The target is the bacterial UPF0102 protein SAMN06264868_10488.

Target sequence: MNNKTKIGKEKEDIAVEYLKNKGYQIIARNFKSRFGEIDIIAKDKNTIIIVEVRSKSYDSFGYPQETITKSKIEKIIKTTYQFLSKNDIYFEELRFDVIAILKDNILHIENAFEIR

Starting nanobody, numbered sequentially along the chain: EVQLVESGGGLVQPGGSLRLSCAASRFISRFPFLYWVRQAPGKGLEWVSEIDKVRGTTKYPDSVKGRFTISRDNAKNTLYLQMNSLRPEDTAVYYCAAGSYYGGSSGDLSAIDYRGQGTLVTVSS

A model of the two together, with the target as the first chain:
Amino acid sequence: MNNKTKIGKEKEDIAVEYLKNKGYQIIARNFKSRFGEIDIIAKDKNTIIIVEVRSKSYDSFGYPQETITKSKIEKIIKTTYQFLSKNDIYFEELRFDVIAILKDNILHIENAFEIR
Amino acid sequence: EVQLVESGGGLVQPGGSLRLSCAASRFISRFPFLYWVRQAPGKGLEWVSEIDKVRGTTKYPDSVKGRFTISRDNAKNTLYLQMNSLRPEDTAVYYCAAGSYYGGSSGDLSAIDYRGQGTLVTVSS
Repeated sequence: MNNKTKIGKEKEDIAVEYLKNKGYQIIARNFKSRFGEIDIIAKDKNTIIIVEVRSKSYDSFGYPQETITKSKIEKIIKTTYQFLSKNDIYFEELRFDVIAILKDNILHIENAFEIR
Repeated sequence: EVQLVESGGGLVQPGGSLRLSCAASRFISRFPFLYWVRQAPGKGLEWVSEIDKVRGTTKYPDSVKGRFTISRDNAKNTLYLQMNSLRPEDTAVYYCAAGSYYGGSSGDLSAIDYRGQGTLVTVSS
């Protein structure tokens, strides 16, 4: 496990604890498909929340959602299709969020992706 | 196994309206794509609407756009097709359908995994 993988896992753990403290149920972590991977899948009442965890450093530019490529977004969308097809889960709404961790600060951006 | 059962078909005059319903045996939220397709007498299947739960979009071919509206009610586990301004060429057996495929092109009928038995819509004077 290299330093980048270890640091990414620490940020995911922070994001999971943040979401749990908000009262969200954690459904899955690191859900993989042949298209890509979703960092966290959570549920708040009848809303499924697809969460991308990002880090931000002094070398980063723009807002977290602005640094996520269209290619990455498409991979997340395709993996979401796979998740839904494999799981018989009732929900009313589906949402895509970003959790950006800048040093010790958490920025939670709801509906962060333009997916249309 | 998923079962889909259509209802709401019947005889209607040109310019009239009908609302088709589709009941499912599994949560319809499981299916990221839900469709209505139709088959006119002696013809092949024609795609008439698509709802994409993940993108939150609906799509229609030009032949029905502005007249047909697909919708769903996850709590009632039901898919709907509202058909307005009906024309004789809309006469067909209408099927609801579900797919787990992430969706290539609209109108790609090979993406359908499940289809009901159909409900007949006849538009005639």

All structures and outcomes here are computed predictions, untested by experiment.

## Round 1

The Lys53His/Arg55Leu variant is predicted to bind worse than the starting design, which remains the running best. In CDR2, Lys53 rests against target Phe91 and hydrogen-bonds to the Glu92 backbone. Binder Arg55 forms a salt bridge with target Glu74, contacts Ile77, and hydrogen-bonds to Tyr81 and the Ile115 backbone. The variant cannot be placed reliably, perhaps because leucine offers none of arginine's polar interactions.

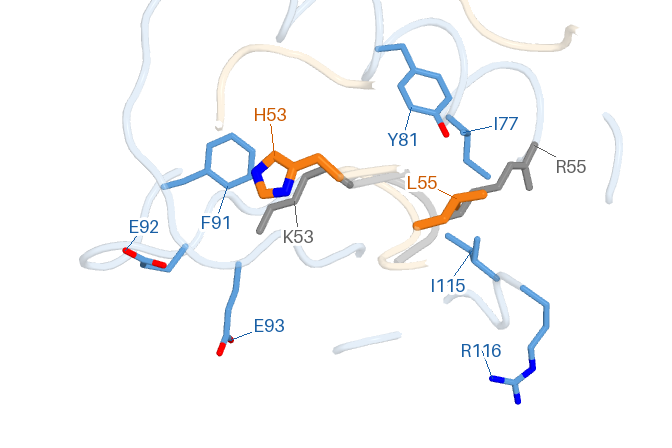
Arg55Leu and Lys53His, with old side chains in gray, new ones in orange, and target residues including Ile77, Tyr81 and Phe91 in blue. These views use one predicted model apiece and draw its polar contacts as dashes; the text counts only contacts that most of the models share.

## Round 2

Pro32Ala with Gly56Asn is predicted to be affinity-enhancing, and both mutations enter the running best. In CDR1, Ala32 lies against target Tyr81 as proline did. In CDR2, Asn56 only grazes target Arg116, like the glycine before it. The contacts do not explain the gain, although replacing proline and glycine may change the shapes these loops prefer.

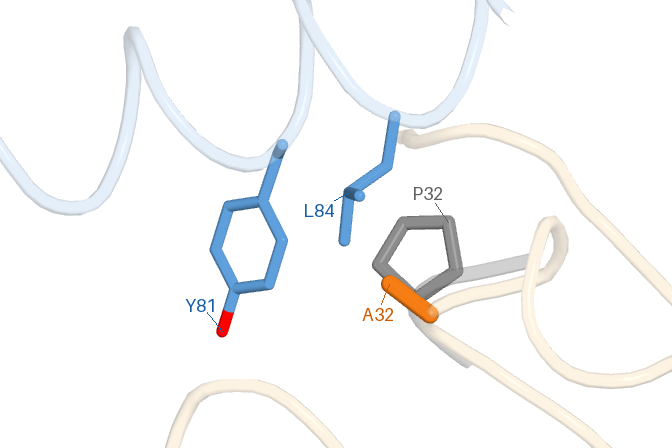
Pro32Ala beside target Tyr81 and Leu84.

## Round 3

Predicted affinity for the Ser29Asn/Tyr101Phe variant goes down, and the running best stands. CDR1 Ser29 hydrogen-bonds to the target backbone at Ile89 and Phe91 and contacts Tyr90 and Phe91, whereas asparagine engages only Phe91. Binder Arg30 also loses contact with target Asp88. CDR3 residue 101 meets target Tyr81 with either ring, so the visible losses lie in CDR1, where serine may fit more closely.

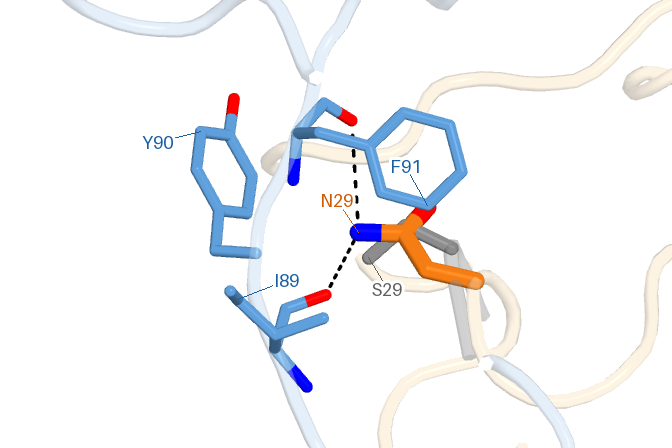
Ser29Asn beside target Ile89, Tyr90 and Phe91.

## Round 4

In terms of predicted binding, Phe33Leu with Arg55Ser is a large step backward from the running best and is discarded. No dependable complex emerges. Leucine removes a CDR1 aromatic ring lying against target Tyr81, while serine lacks the reach and charge to pair with target Glu74. Either loss could be responsible.

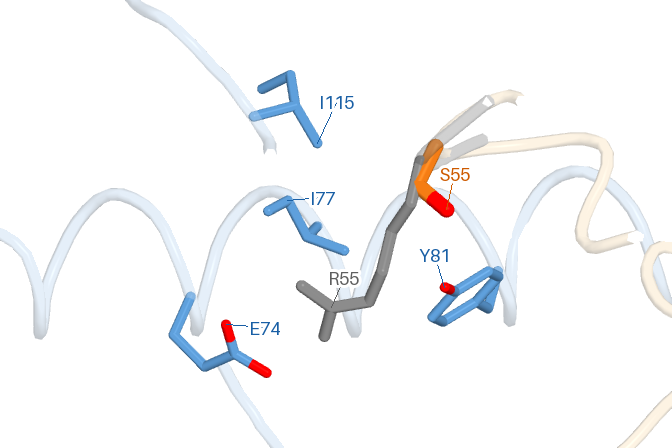
Arg55Ser overlaid on the earlier pose, with target Glu74, Ile77, Tyr81 and Ile115.

## Round 5

Should the binder carry Phe27Tyr and Arg30Leu, its affinity is expected to fall sharply, so neither is kept. In CDR1, Phe27 contacts target Tyr90, while Arg30 lies along target Asp88 and hydrogen-bonds to the Ser85 backbone. The variant's placement is uncertain, but nonpolar leucine is plausibly a poor neighbour for an aspartate and cannot supply that hydrogen bond.

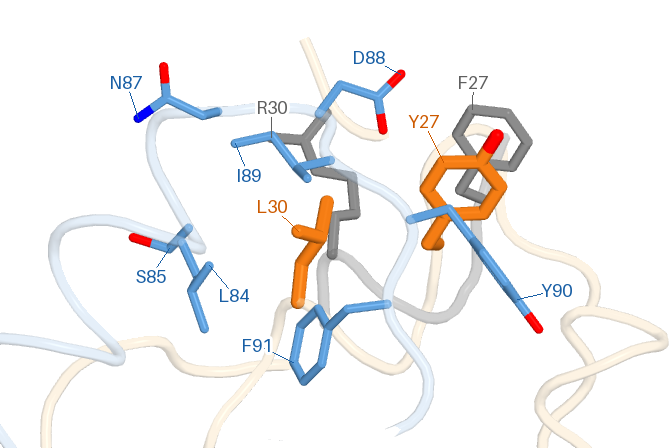
Arg30Leu and Phe27Tyr near target Ser85, Asp88 and Tyr90.

## Round 6

Modelled binding with Arg30Lys and Ser100Asn improves greatly, and both join the running best. Lys30 trades arginine's hydrogen bond to the target Ser85 backbone for a salt bridge with Asp88. In CDR3, Asn100 settles against target Ser85, which the shorter serine scarcely reached. Charge pairing and a closer fit may both contribute.

Elsewhere, binder Ser29 gains a backbone-to-backbone hydrogen bond with target Phe91, but loses its packing there and its bond to Ile89. Binder Lys53 gains a hydrogen bond to the same Phe91 backbone, Val54 reaches target Leu94, and Phe27 largely releases target Tyr90.

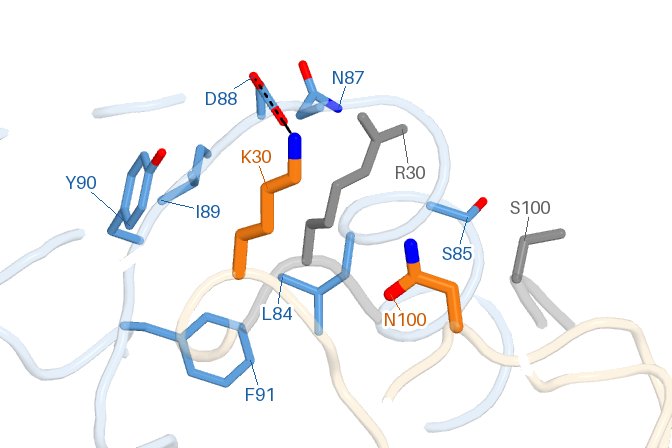
Arg30Lys and Ser100Asn near target Leu84, Ser85 and Asp88.

## Round 7

The Arg26Val/Phe27Ile variant is predicted to bind worse and is set aside. In CDR1, valine keeps arginine's contact with target Tyr90, while isoleucine loses phenylalanine's marginal one. These small differences do not clearly explain the decline, though adjacent beta-branched residues might constrain the loop.

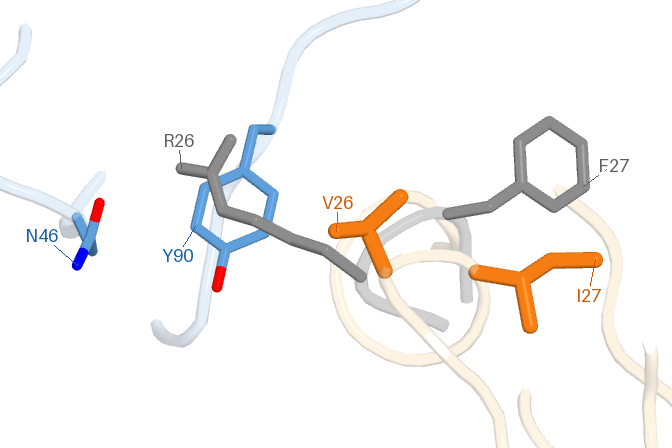
Arg26Val and Phe27Ile with target Asn46 and Tyr90.

## Round 8

Asn56Gly with Asn100Ser is predicted to be strongly affinity-reducing, so both asparagines stay. In the running best, Asn56 only brushes target Glu93 and Leu94, while Asn100 rests on target Ser85. Restoring the starting residues leaves no reliable binding mode. At least one asparagine therefore appears to matter here, since Lys30 and Ala32 are still present.

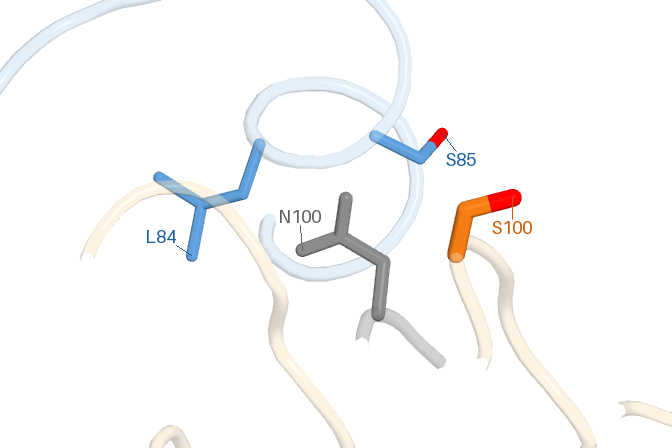
Asn100Ser beside target Leu84 and Ser85.

## Round 9

Predicted affinity for the Ala32Phe/Lys53Trp variant goes down steeply, and it is dropped. Binder Ala32 sits at the edge of target Tyr81, Leu84 and Phe91, while binder Lys53 contacts Phe91 and bonds to its backbone. The variant has no well-defined position, possibly because the large rings crowd this surface.

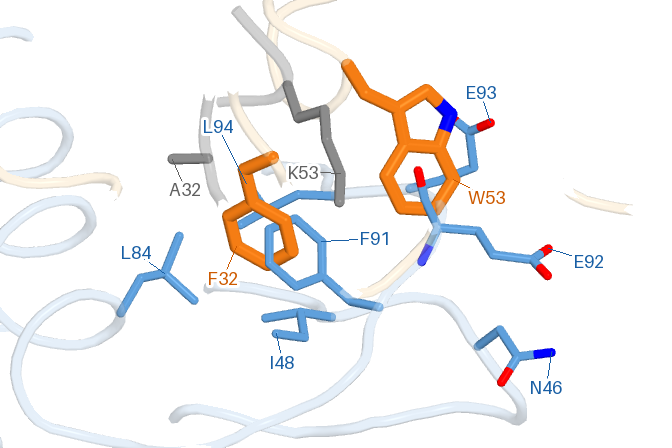
Lys53Trp and Ala32Phe overlaid on the earlier pose, near target Leu84, Phe91 and Leu94.

## Round 10

In terms of computed binding, Asp52Tyr with Asn100Phe falls far behind the running best and is not retained. CDR2 Asp52 both touches and hydrogen-bonds to target Tyr81, and CDR3 Asn100 meets target Ser85. No reliable complex results, and aromatic rings may be too bulky where small polar residues approach the target helix.

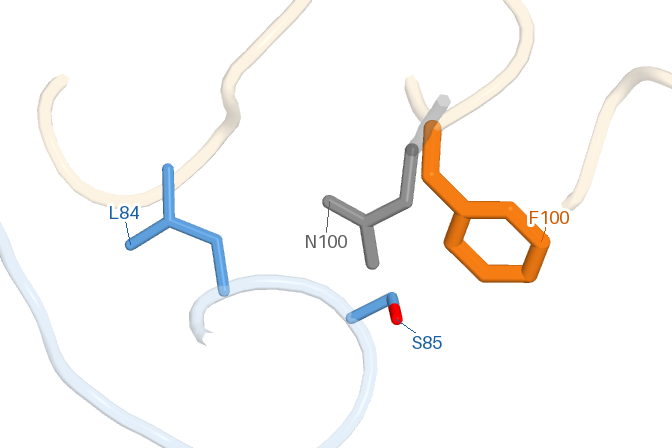
Asn100Phe overlaid on the earlier pose, with target Leu84 and Ser85.

## Round 11

Should the binder carry Ser29Pro and Phe31Thr, its affinity is expected to fall markedly, so the running best stands. Binder Ser29 pairs its backbone with that of target Phe91, which binder Phe31 only skims. Proline lacks an amide hydrogen and restricts backbone geometry, so it could disrupt this pairing, but the variant's structure is too uncertain to confirm that.

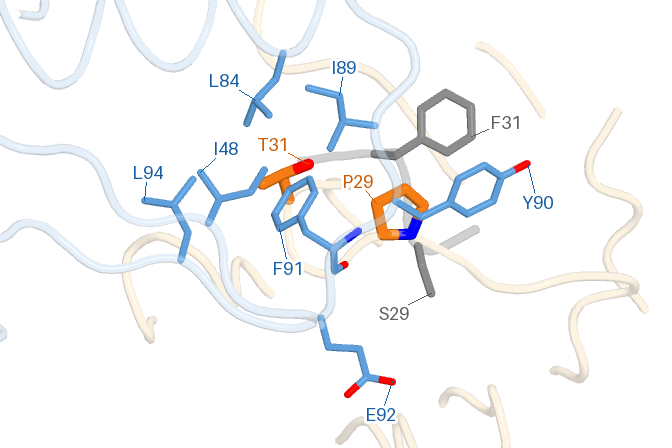
Phe31Thr and Ser29Pro overlaid on the earlier pose, near target Ile89, Tyr90 and Phe91.

## Round 12

Predicted binding with Lys53Ser and Arg55Ile worsens greatly, and neither is carried forward. The variant cannot be positioned with confidence. CDR2 loses long, positively charged side chains that reached target Phe91 and Glu74, respectively, and shorter neutral replacements probably cannot span those distances.

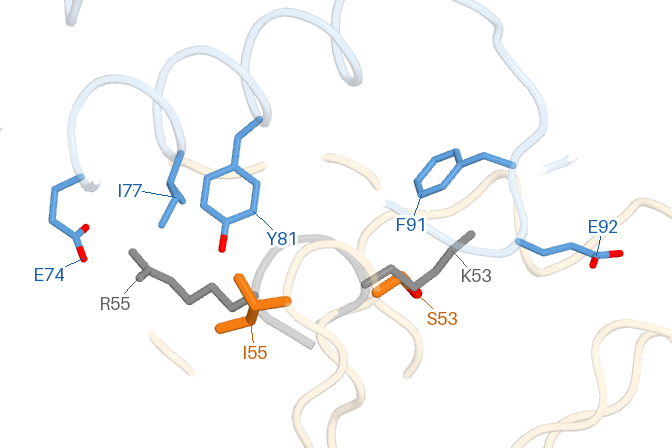
Arg55Ile and Lys53Ser overlaid on the earlier pose, near target Glu74, Tyr81 and Phe91.

## Round 13

The Ser29Leu/Arg55Leu variant is predicted to bind far worse and is discarded. Its contacts cannot be assigned reliably. Binder Leu55 might still cover target Ile77, but cannot reproduce arginine's bonds to Glu74 and Tyr81. Binder Leu29 may also crowd the backbone pairing with target Phe91.

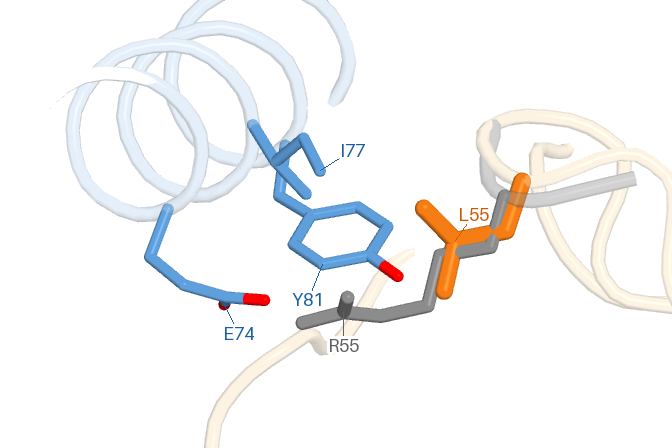
Arg55Leu overlaid on the earlier pose, with target Glu74, Ile77 and Tyr81.

## Round 14

Phe31Ile with Asn100His is computed to be strongly affinity-reducing and is not kept. No convincing arrangement is found. Histidine may fit against target Ser85 less well than asparagine. Binder Phe31 makes only glancing contact with target Phe91, so any role it has may lie in supporting CDR1.

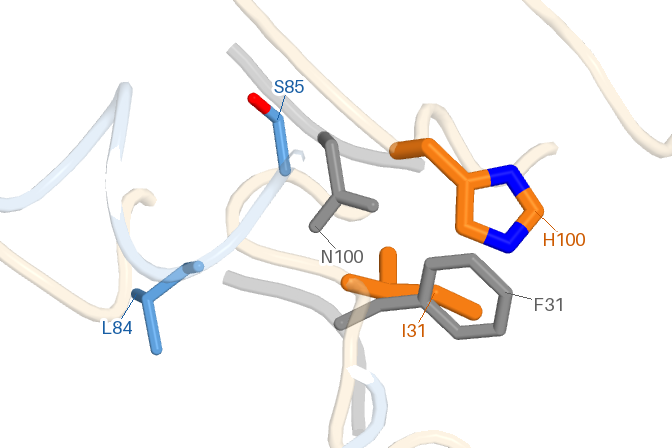
Asn100His and Phe31Ile with target Leu84 and Ser85.

## Round 15

Predicted affinity for the Ser29Asn/Arg55Phe variant drops sharply, leaving the running best unchanged. The binding mode is unresolved. Phenylalanine supplies bulk at binder position 55 but no charge for target Glu74, suggesting that size is not enough. Ser29Asn, also part of the decline in round 3, may disturb the approach to target Phe91.

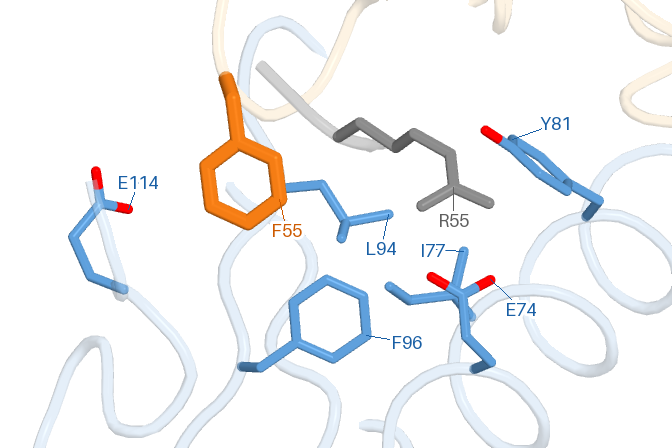
Arg55Phe overlaid on the earlier pose, near target Glu74, Ile77 and Tyr81.

## Round 16

In terms of modelled binding, Lys53Met with Tyr101Lys is a step backward and is set aside. Met53 still lies against target Phe91 but lacks lysine's amino group and its hydrogen bond. Binder residue 101 has no persistent target contact before or after. Although binder Phe27 regains target Tyr90, framework Arg72 loses its salt bridge to target Glu93, and framework Asn74 loses its contacts with target Glu92 and Glu93. These mostly polar losses may account for the decline.

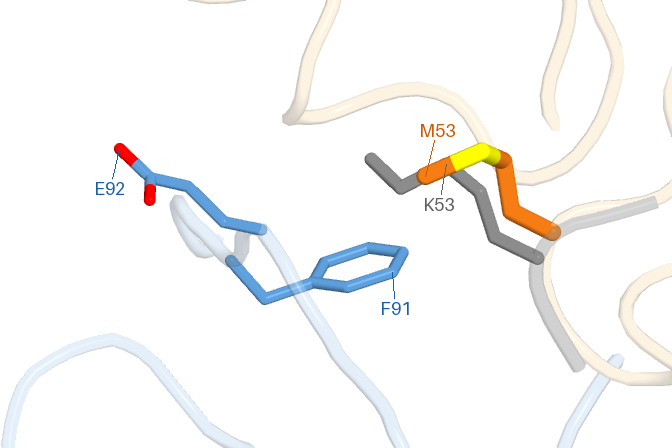
Lys53Met beside target Phe91 and Glu92.

## Round 17

Should the binder carry Asp52Ile and Asn100Trp, its affinity is expected to fall steeply, so both are rejected. Isoleucine cannot make aspartate's hydrogen bond to target Tyr81, and tryptophan may overfill the space beside target Ser85. Without a trustworthy model of the complex, both explanations remain tentative.

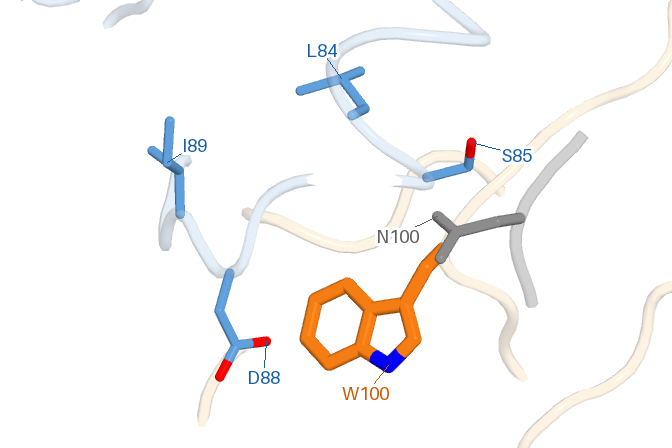
Asn100Trp overlaid on the earlier pose, near target Leu84, Ser85 and Asp88.

## Round 18

Computed binding with Lys30Phe and Phe31Asp worsens greatly, and the running best is retained. The variant finds no clear seat on the target. Phenylalanine cannot form lysine's salt bridge with target Asp88, and aspartate replaces a ring near target Phe91 with a negative charge that this acidic loop may repel.

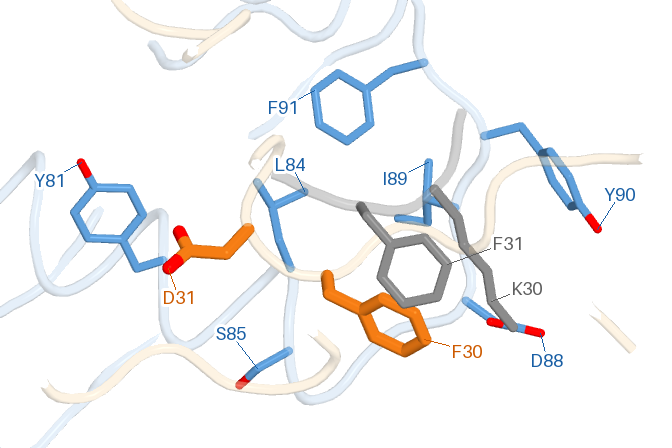
Lys30Phe and Phe31Asp overlaid on the earlier pose, near target Ser85, Asp88 and Phe91.

## Final design

The best design overall comes from round 6 and carries Arg30Lys, Pro32Ala, Gly56Asn and Ser100Asn. It is predicted to bind far better than the starting nanobody, with moderate confidence in the modelled interface.

Final sequence: EVQLVESGGGLVQPGGSLRLSCAASRFISKFAFLYWVRQAPGKGLEWVSEIDKVRNTTKYPDSVKGRFTISRDNAKNTLYLQMNSLRPEDTAVYYCAAGNYYGGSSGDLSAIDYRGQGTLVTVSS

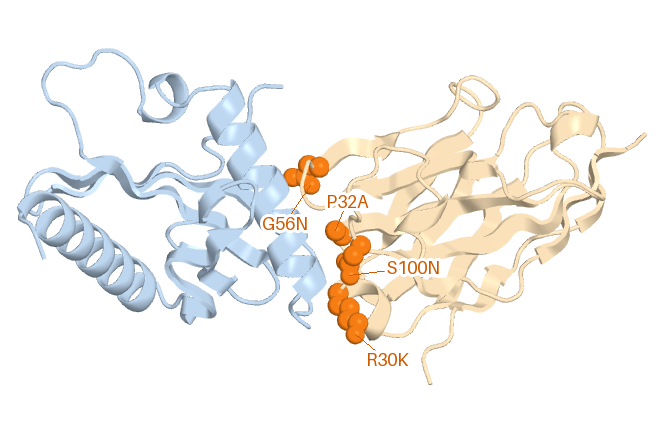
The final complex, with the target in pale blue, the binder in pale orange, and side chains that differ from the start as orange spheres.

Against the target helix, the predictions favor a binder that surrounds Tyr81 with an aromatic Phe33, a small hydrogen-bonding Asp52, a hydrophobic Val54 and a long, positive Arg55. Val54 also covers target Thr80, Leu94 and Phe96, and Arg55 pairs with target Glu74. A compact asparagine at binder position 100 suits target Ser85.

Along the adjoining target loop and strand, they favor Lys30 opposite target Asp88, with a small Ser29 and a hydrogen-donating Lys53 engaging the target Phe91 backbone. Binder Arg26 rests on target Tyr90, and framework Arg72 and Asn74 hold target Glu93.

The predictions disfavor variants that remove positive charge at binder positions 30, 53 or 55, put rings at 32, 52 or 100, or replace Ser29 or Phe31. Because every round changes two residues, these preferences for individual positions remain inferences.